# Side-chain swaps in a nanobody against a 2OG-Fe dioxygenase

A histidine on a β-strand, a polar ring among many nonpolar side chains, marked the binding site on the target, a 2OG-Fe dioxygenase from Bacillales. The binder was a nanobody (VHH). All structures and binding outcomes here were predicted, and none was checked by experiment.

Target sequence: MKVLHKRHLLEEKGYSRFHLAEEITDLDVDLYLKALEKEFENLPIDPYAVNKNRYRRYSRAIIMPWSKKIEWLPNYHLNGTPVCEYFQGRFNREYLEDYRAFAPLSDAVKANPLLHRIIQYDFEMTFWDDRELILPIHVGVHFVKMLAETDQDQSVASPDHIHQDGEPFTFVHLIARRNVAGGINTIATTECAGKRREEVDEQLIIEEFELKEPLESYGVCDKMVSHYVSAVKKGPDAVPGERSAILIDYTPLITCLN

Starting nanobody: QLQLVETGGGLVKPGGSLRLSCVVSGFTVSKVPLAWVRQAPGKELEWVSSIIARADHAYYEDSVKGRFTISTDNAKNTLYLQMSSLKPEDTAVYYCARLYDFFVDDPNEPTHWGQGTQVTVSS

Structure prediction before any mutation:
């Protein structure tokens, strides 16, 4: 099992790249991956990304550090419509509000065995103070699709600058990439946070890479690096450009016992 | 400013019941996640139960599930832990805690704890 090696890299360098298809061997990955891909076909537009061609669902769970058991948190209802609230305000300068409300993941996705294994795998890469492990750890799960339908369209990540998310650990898992130009991942030193990619000294860029294969992945330790994804544009083929990914973040419920 | 005060502990025989209370001031019990955590003599802290009142949802450690019930009373600004079918293994100091809500709280503010209440289950 390579998770301990990938955890060591995350702890030492602040980020780690890996391929989940090489790491998860105890279930029919192809079957359950196709089920996850289907959820991306039904993502509603991200209401906070007007004119950015971004589609999103979000749900919250907890993971028990001692058993790795996962429990999904119930949805909030707004006028009879289920939503899930995500707060990132002081860490995302793109939006002035402290929170955003999104449509939740479907029940089928929440029951998907591959998604559960991914959440558990990512959690095993994280490292915590012993006091943080006293309680369940909060898990945020985002399904995000970036779409470019014409040569003039582009889809912009949120935030559209180099940033730190605020959550101690964040993981990105590519699900689909079709006819895409751009969507380049940048890992940079923390002093780059708040700056556009073109504004930073190239010596402060740690690595740039493109996720290409389904389940090609990376994780970051938020306090150690900053990160960015460039705009997604349509490639040369006559079909729309699409970059679809699952983002998973982890936060503790206790920061200090004094 | 922020205070959490536990009461209701004591000596009880195995199979007995107790209700712990945690009266809070400085915040509203319905606005933040709350927990009960315990520490047996010579042992590490152990999570017992949490409640997210905004979501009307409670969670329990497997060893207490079905025996303990966490709840709140907004009018009294109080958190409760109803304990039933108590076992000697439940002997501990019980603390209530205001959990850090990452999304609404300053991440540099400490989690606030009460001073604890002793529960002893002994024949």
């Amino acid at each position: 099992m390579k998770v301990l090696h990938k955890r060591h890299l995350l702890e030492e360098k602040g980020y780690s790249r890996f391929h989940l298809a090489e790491e998860i061997t105890d279930l029919d990955v192809d079957l359950y991956l196709k089920a996850l891909e289907k959820e991306f076909e039904n993502l509603p537009i991200d209401p906070y990304a007007v004119n950015k061609n971004r589609y999103r669902r979000y749900s919250r769970a907890i993971i028990m550090p001692w058993s790795k058991k996962i429990e999904w948190l119930p949805n909030y209802h707004l006028n009879g419509t289920p939503v899930c609230e995500y707060f990132q305000g002081r860490f995302n300068r793109e939006y002035l509000e402290d929170y955003r409300a999104f449509a939740p993941l479907s029940d089928a996705v929440k029951a998907n065995p591959l998604l559960h294994r991914i959440i558990q795998y990512d959690f095993e890469m994280t490292f915590w103070d012993d006091r943080e492990l006293i309680l369940p750890i909060h898990v945020g799960v985002h399904f995000v699709k970036m779409l470019a339908e014409t040569d003039q369209d582009q889809s912009v990540a949120s935030p559209d600058h180099i940033h730190q998310d605020g959550e101690p650990f964040t993981f990105v898992h590519l699900i689909a990439r079709r006819n895409v130009a751009g969507g380049i991942n940048t890992i940079a030193t923390t002093e780059c946070a708040g700056k556009r990619r073109e504004e930073v000294d190239e010596q402060l860029i740690i690595e740039e890479f493109e996720l290409k294969e389904p389940l090609e992945s990376y994780g970051v330790c938020d306090k150690m690096v900053s990160h960015y994804v460039s705009a997604v544009k349509k490639g040369p083929d006559a079909v729309p450009g699409e970059r679809s990914a699952i983002l998973i973040d982890y936060t503790p419920l206790i920061t200090c016992l004094n | 400013q922020l205070q959490l005060v536990e009461t209701g502990g004591g000596l009880v025989k195995p199979g007995g019941s107790l209700r712990l209370s945690c009266v809070v001031s400085g915040f509203t019990v319905s606005k933040v996640p709350l927990a009960w955590v315990r520490q047996a003599p010579g042992k590490e802290l152990e999570w017992v139960s949490s409640i997210i009142a905004r979501a009307d949802h409670a969670y329990y450690e497997d060893s207490v599930k079905g025996r303990f019930t966490i709840s709140t009373d907004n009018a009294k600004n109080t958190l409760y832990l109803q304990m039933s079918s108590l076992k000697p293994e439940d002997t501990a100091v019980y603390y209530c805690a205001r959990l850090y809500d990452f999304f609404v709280d300053d991440p540099n503010e400490p989690t606030h704890w009460g001073q604890g209440t002793q529960v002893t289950v002994s024949s």

Numbering ran sequentially along each chain and followed no antibody scheme. Each mutant was built from the best design so far, the incumbent, and compared with it.

## 1. F103A

F103, in the nanobody's CDR3 loop, lay against target Y86, F87 and H138. Introducing F103A gave looser predicted binding, and the swap was dropped. The mutant could not be placed confidently on the target, perhaps because nothing made up for the lost aromatic ring.

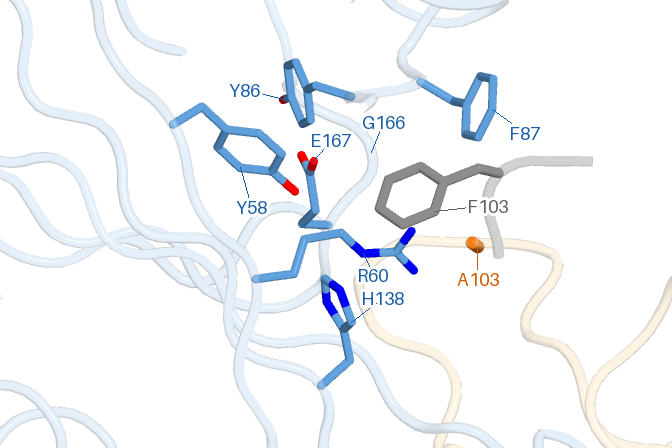
F103A laid onto the incumbent's pose, with the old side chain gray, the new one orange, and target residues including Y86, F87 and H138 blue. Only one of the repeated predictions is pictured each time, with dashes for its possible hydrogen bonds; the discussion ignores those that don't recur across predictions.

## 2. F102P

The neighbouring CDR3 residue, F102, touched target G166, E167 and T251. With F102P, the nanobody's modelled hold loosened, so the incumbent stayed. No reliable complex emerged. In this version of the loop, either losing the ring or constraining the backbone may have been costly.

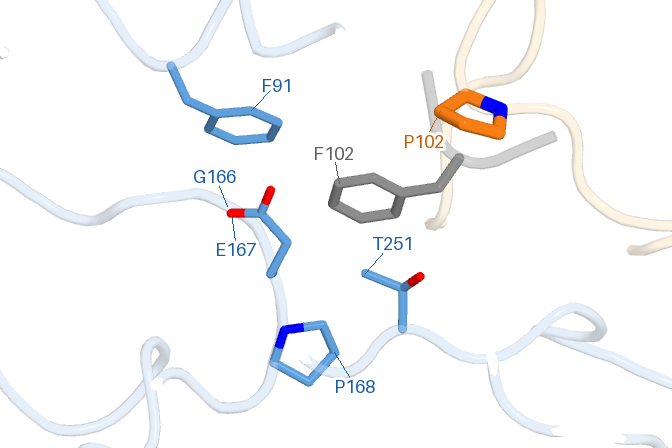
F102P superimposed on the incumbent's pose, near target G166, E167 and T251.

## 3. Y100Q

Y100 in CDR3 rested on target T255 and shared a backbone-to-backbone hydrogen bond with target L253. Under Y100Q, predicted binding deteriorated relative to the incumbent, and tyrosine was retained. The mutant's placement was uncertain. Glutamine could offer the same backbone bond, so the loss probably lay in side-chain packing.

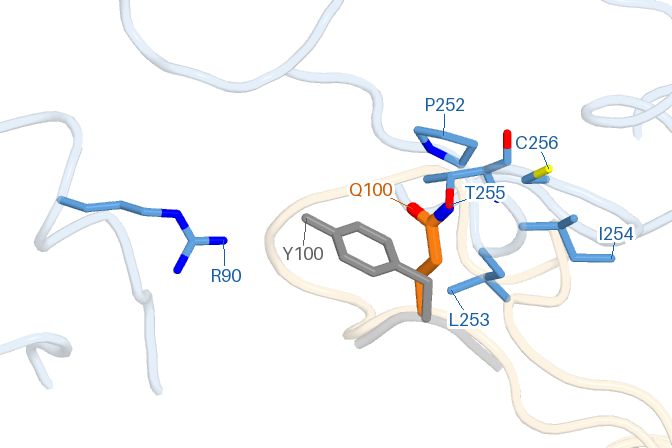
Y100Q laid onto the incumbent's pose, beside target L253, I254 and T255.

## 4. F103H

This swap put a smaller, more polar ring where the nanobody's F103 met target Y86, F87 and H138. For predicted binding, F103H was detrimental, and it was discarded. No dependable contacts could be read, but histidine seemed a poor substitute for phenylalanine against this aromatic patch.

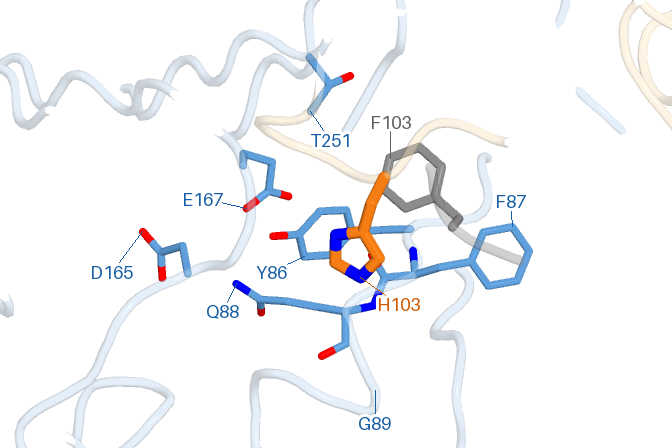
F103H superimposed on the incumbent's pose, near target Y86, F87 and E167.

## 5. R54M and Y100L

R54 in CDR2 formed a salt bridge with target E85 but sat near the like charge of target R60, while Y100 lay along target L253 and T255. R54M with Y100L was expected to lower affinity, and neither was kept. The complex was not modelled with confidence. Losing the salt bridge, the ring or both might have been responsible.

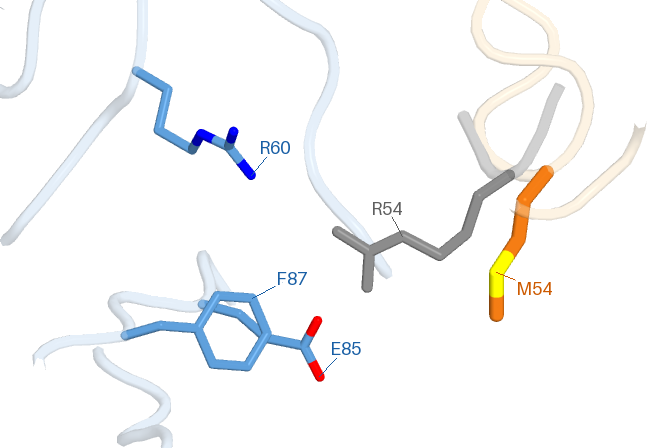
R54M laid onto the incumbent's pose, with target R60, E85 and F87.

## 6. F102N

Here a small amide replaced the CDR3 ring that touched target G166, E167 and T251. Introducing F102N led to looser computed binding, leaving the starting design as incumbent. No trustworthy placement was found, and asparagine was plausibly too polar to replace the ring's packing.

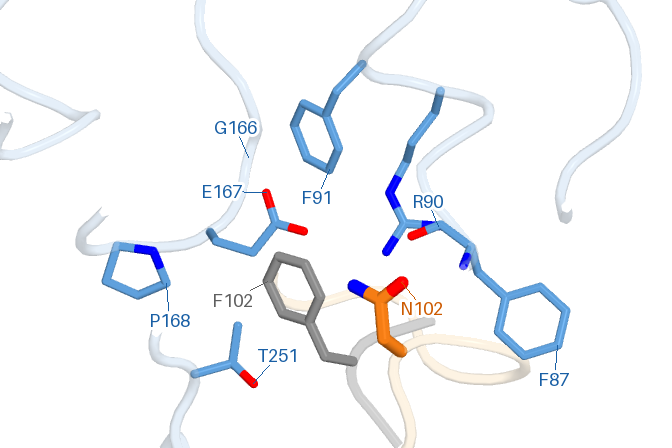
F102N superimposed on the incumbent's pose, near target G166, E167 and T251.

## 7. F103A and V104Y

In CDR3, F103 contacted target Y86, F87 and H138, whereas V104 had no consistent partner. With F103A and V104Y together, the predicted hold tightened, and this mutant became the incumbent.

A103 still touched target F87, and Y104 settled against target F87 and F91. Since F103A alone had fared worse, the tyrosine made the difference in this pair, probably by supplying aromatic packing one position along. V104Y was not tried alone, so whether the alanine helped remained unknown.

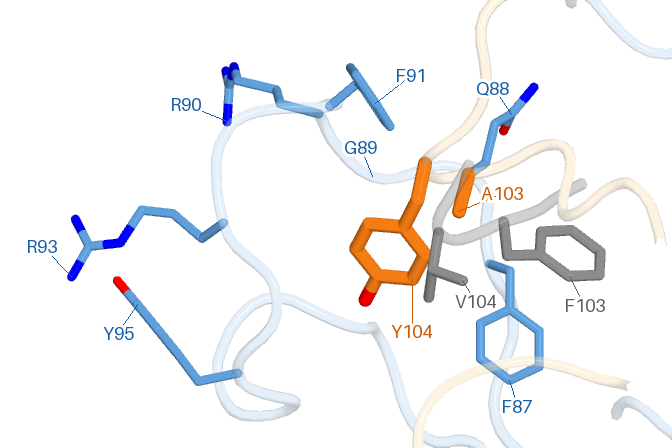
F103A and V104Y, with target F87, R90 and F91.

## 8. F102P

In the new incumbent, F102 leaned on target E167 and T251. With F102P, predicted binding improved, and the swap was carried forward.

P102 nestled against target H138 and T251. The same swap had been unfavorable in mutant 2, so its effect depended on its neighbours. Removing the bulky F103 may have opened a route to target H138, or the altered loop may have better suited proline's restricted backbone.

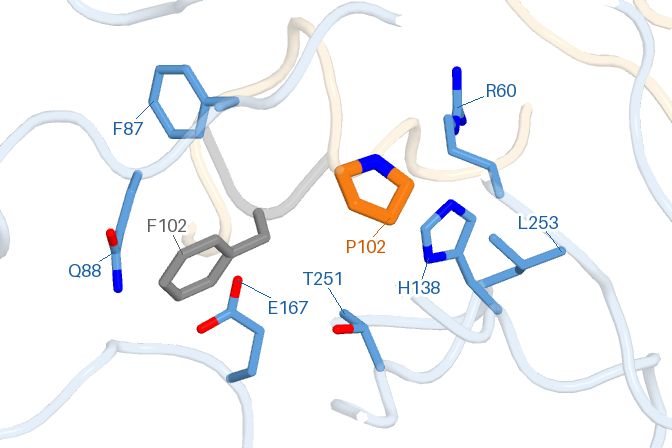
F102P, with target H138, E167 and T251.

## 9. P33W

P33 in CDR1 made no lasting contact with the target. As far as predicted binding went, P33W was highly beneficial, and the mutant took over as incumbent.

W33 reached target L73, H138 and L253. Its broad indole ring probably covered a largely nonpolar surface that proline could not reach. Elsewhere, the nanobody's R54 no longer sat close to the like-charged target R60, and its P110 lost contact with target C256.

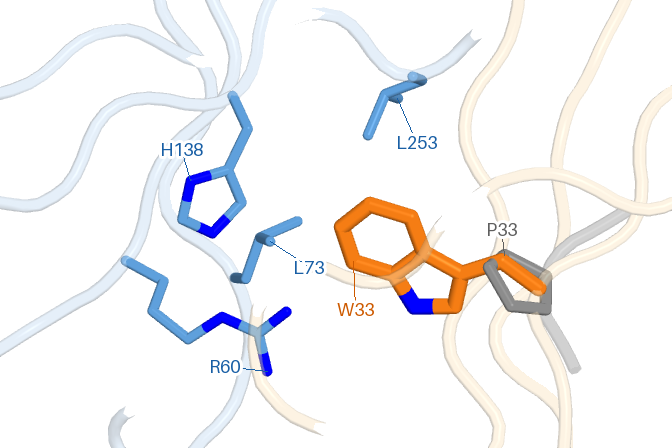
P33W, with target R60, L73, H138 and L253.

## 10. N108I and T111N

Toward the end of CDR3, N108 only grazed target C256, and T111 hydrogen-bonded to the backbone of target T255. In silico, N108I with T111N lowered affinity, so both were set aside.

I108 found no stable partner. N111 bonded to the backbones of target L253 and T255 and to the T255 side chain, and touched target I254. However, the nanobody's E109 lost its backbone hydrogen bond to target T255. That loss or an exposed isoleucine might have outweighed the new bonds, but the swaps were not tested separately.

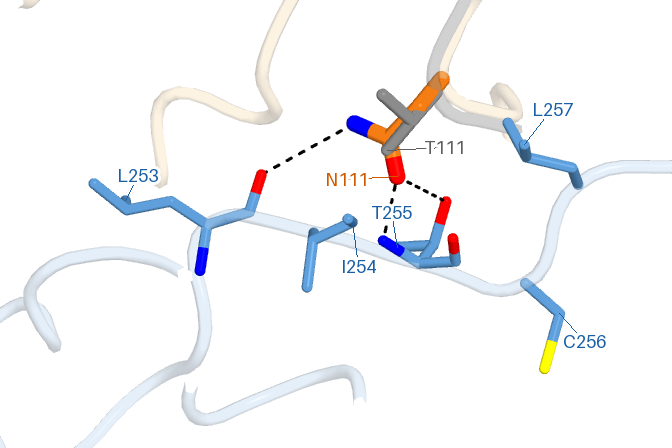
T111N, with target L253, I254 and T255.

## 11. Y104F

By now the nanobody's Y104 lay against target E85 and Y99 and hydrogen-bonded to that glutamate. Introducing Y104F left predicted binding about steady, and the incumbent stood. F104 kept the packing without the bond, while A103 gained contact with target E85. The hydroxyl therefore appeared dispensable.

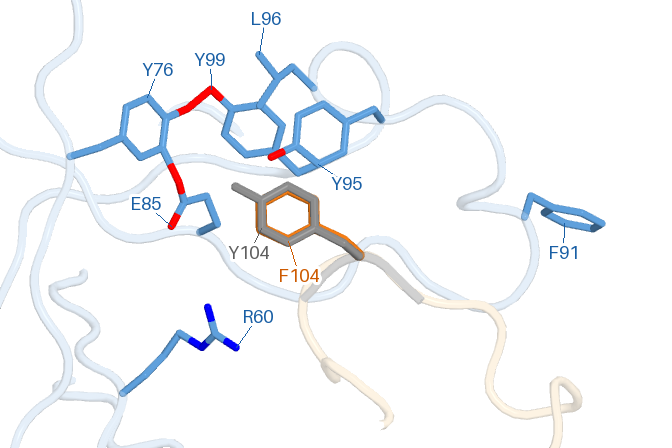
Y104F, with target E85, F91 and Y99.

## 12. W33K

W33 in CDR1 spanned target L73, H138 and L253. With W33K, the modelled hold loosened sharply, and tryptophan stayed. The mutant had no credible placement. Lysine probably gave up the broad nonpolar contact while bringing a positive charge near target R60.

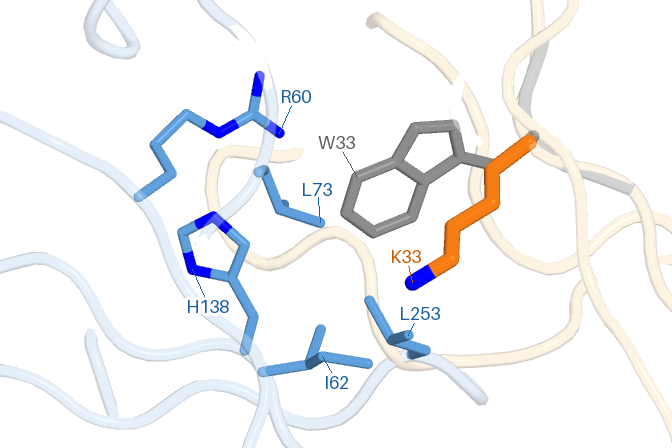
W33K laid onto the incumbent's pose, near target R60, L73, H138 and L253.

## 13. Y104R and T111Q

In CDR3, Y104 engaged target E85 and Y99, and T111 bonded to the backbone of target T255. With Y104R and T111Q, predicted binding held roughly level with the incumbent, which remained in place.

R104 formed a salt bridge with target E85, and Q111 rested on target I254. The nanobody's R54 also paired with E85, A103 touched that same glutamate, and W33 met target R60, but E109 lost its backbone bond to target T255. Gains and losses may have cancelled.

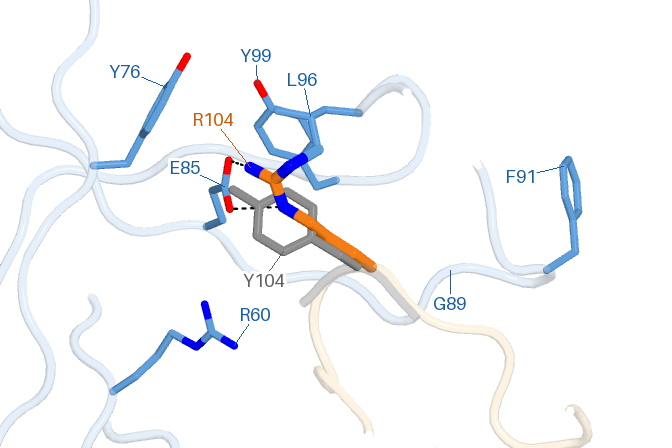
Y104R, with target R60, E85 and Y99.

## 14. A103S

A103 in CDR3 only brushed target R60, E85, F87 and Y99. For predicted binding, A103S was essentially neutral, and it was not adopted. S103 hydrogen-bonded to target R60 and to the backbone of target E85. These bonds may merely have repaid the cost of taking polar groups out of water.

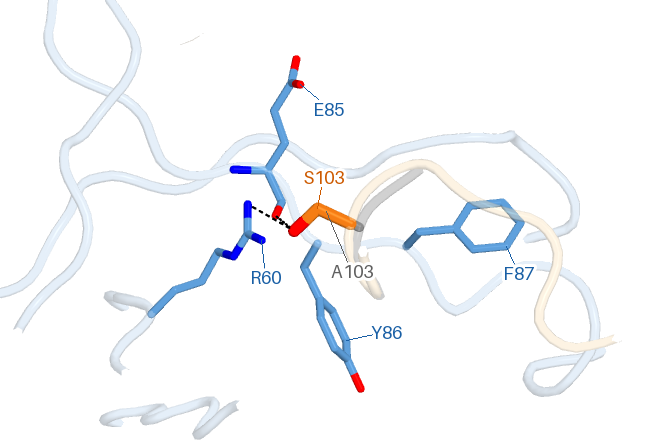
A103S, with target R60, E85, Y86 and F87.

## What the target favored

The best design overall was mutant 9, which carried P33W, F102P, F103A and V104Y. It was predicted to bind far better than the start, with a confidently modelled interface.

Final nanobody: QLQLVETGGGLVKPGGSLRLSCVVSGFTVSKVWLAWVRQAPGKELEWVSSIIARADHAYYEDSVKGRFTISTDNAKNTLYLQMSSLKPEDTAVYYCARLYDPAYDDPNEPTHWGQGTQVTVSS

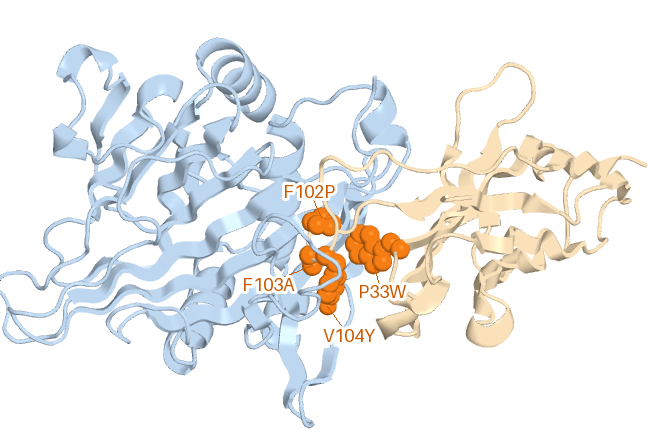
The final complex, with the target pale blue, the nanobody pale orange, and side chains that differ from the start as orange spheres.

The predictions most strongly favored tryptophan at binder position 33, lying across target L73, H138 and L253. In CDR3 they favored tyrosine at 100, against target T251, L253 and T255, and a small residue at 103 paired with a large one at 104. Alanine or serine served at 103. Tyrosine or phenylalanine served at 104, as did arginine alongside T111Q. Proline at 102 was preferred only once A103 and Y104 were present.

Other modelled contacts were never tested by a swap. Framework W47 lay on target M64, W66, L135 and P136, and CDR2 Y59 on target I62, E71 and P136. The binder's D62 and D101 formed salt bridges with target K69 and R60, respectively.

The predictions disfavored lysine at binder position 33 most of all. They also went against N108I with T111N and, in the starting loop, against Y100Q, R54M with Y100L, proline or asparagine at 102, and replacing F103 without a large neighbour at 104. Overall, they rewarded well-placed nonpolar packing more than added hydrogen bonds or salt bridges.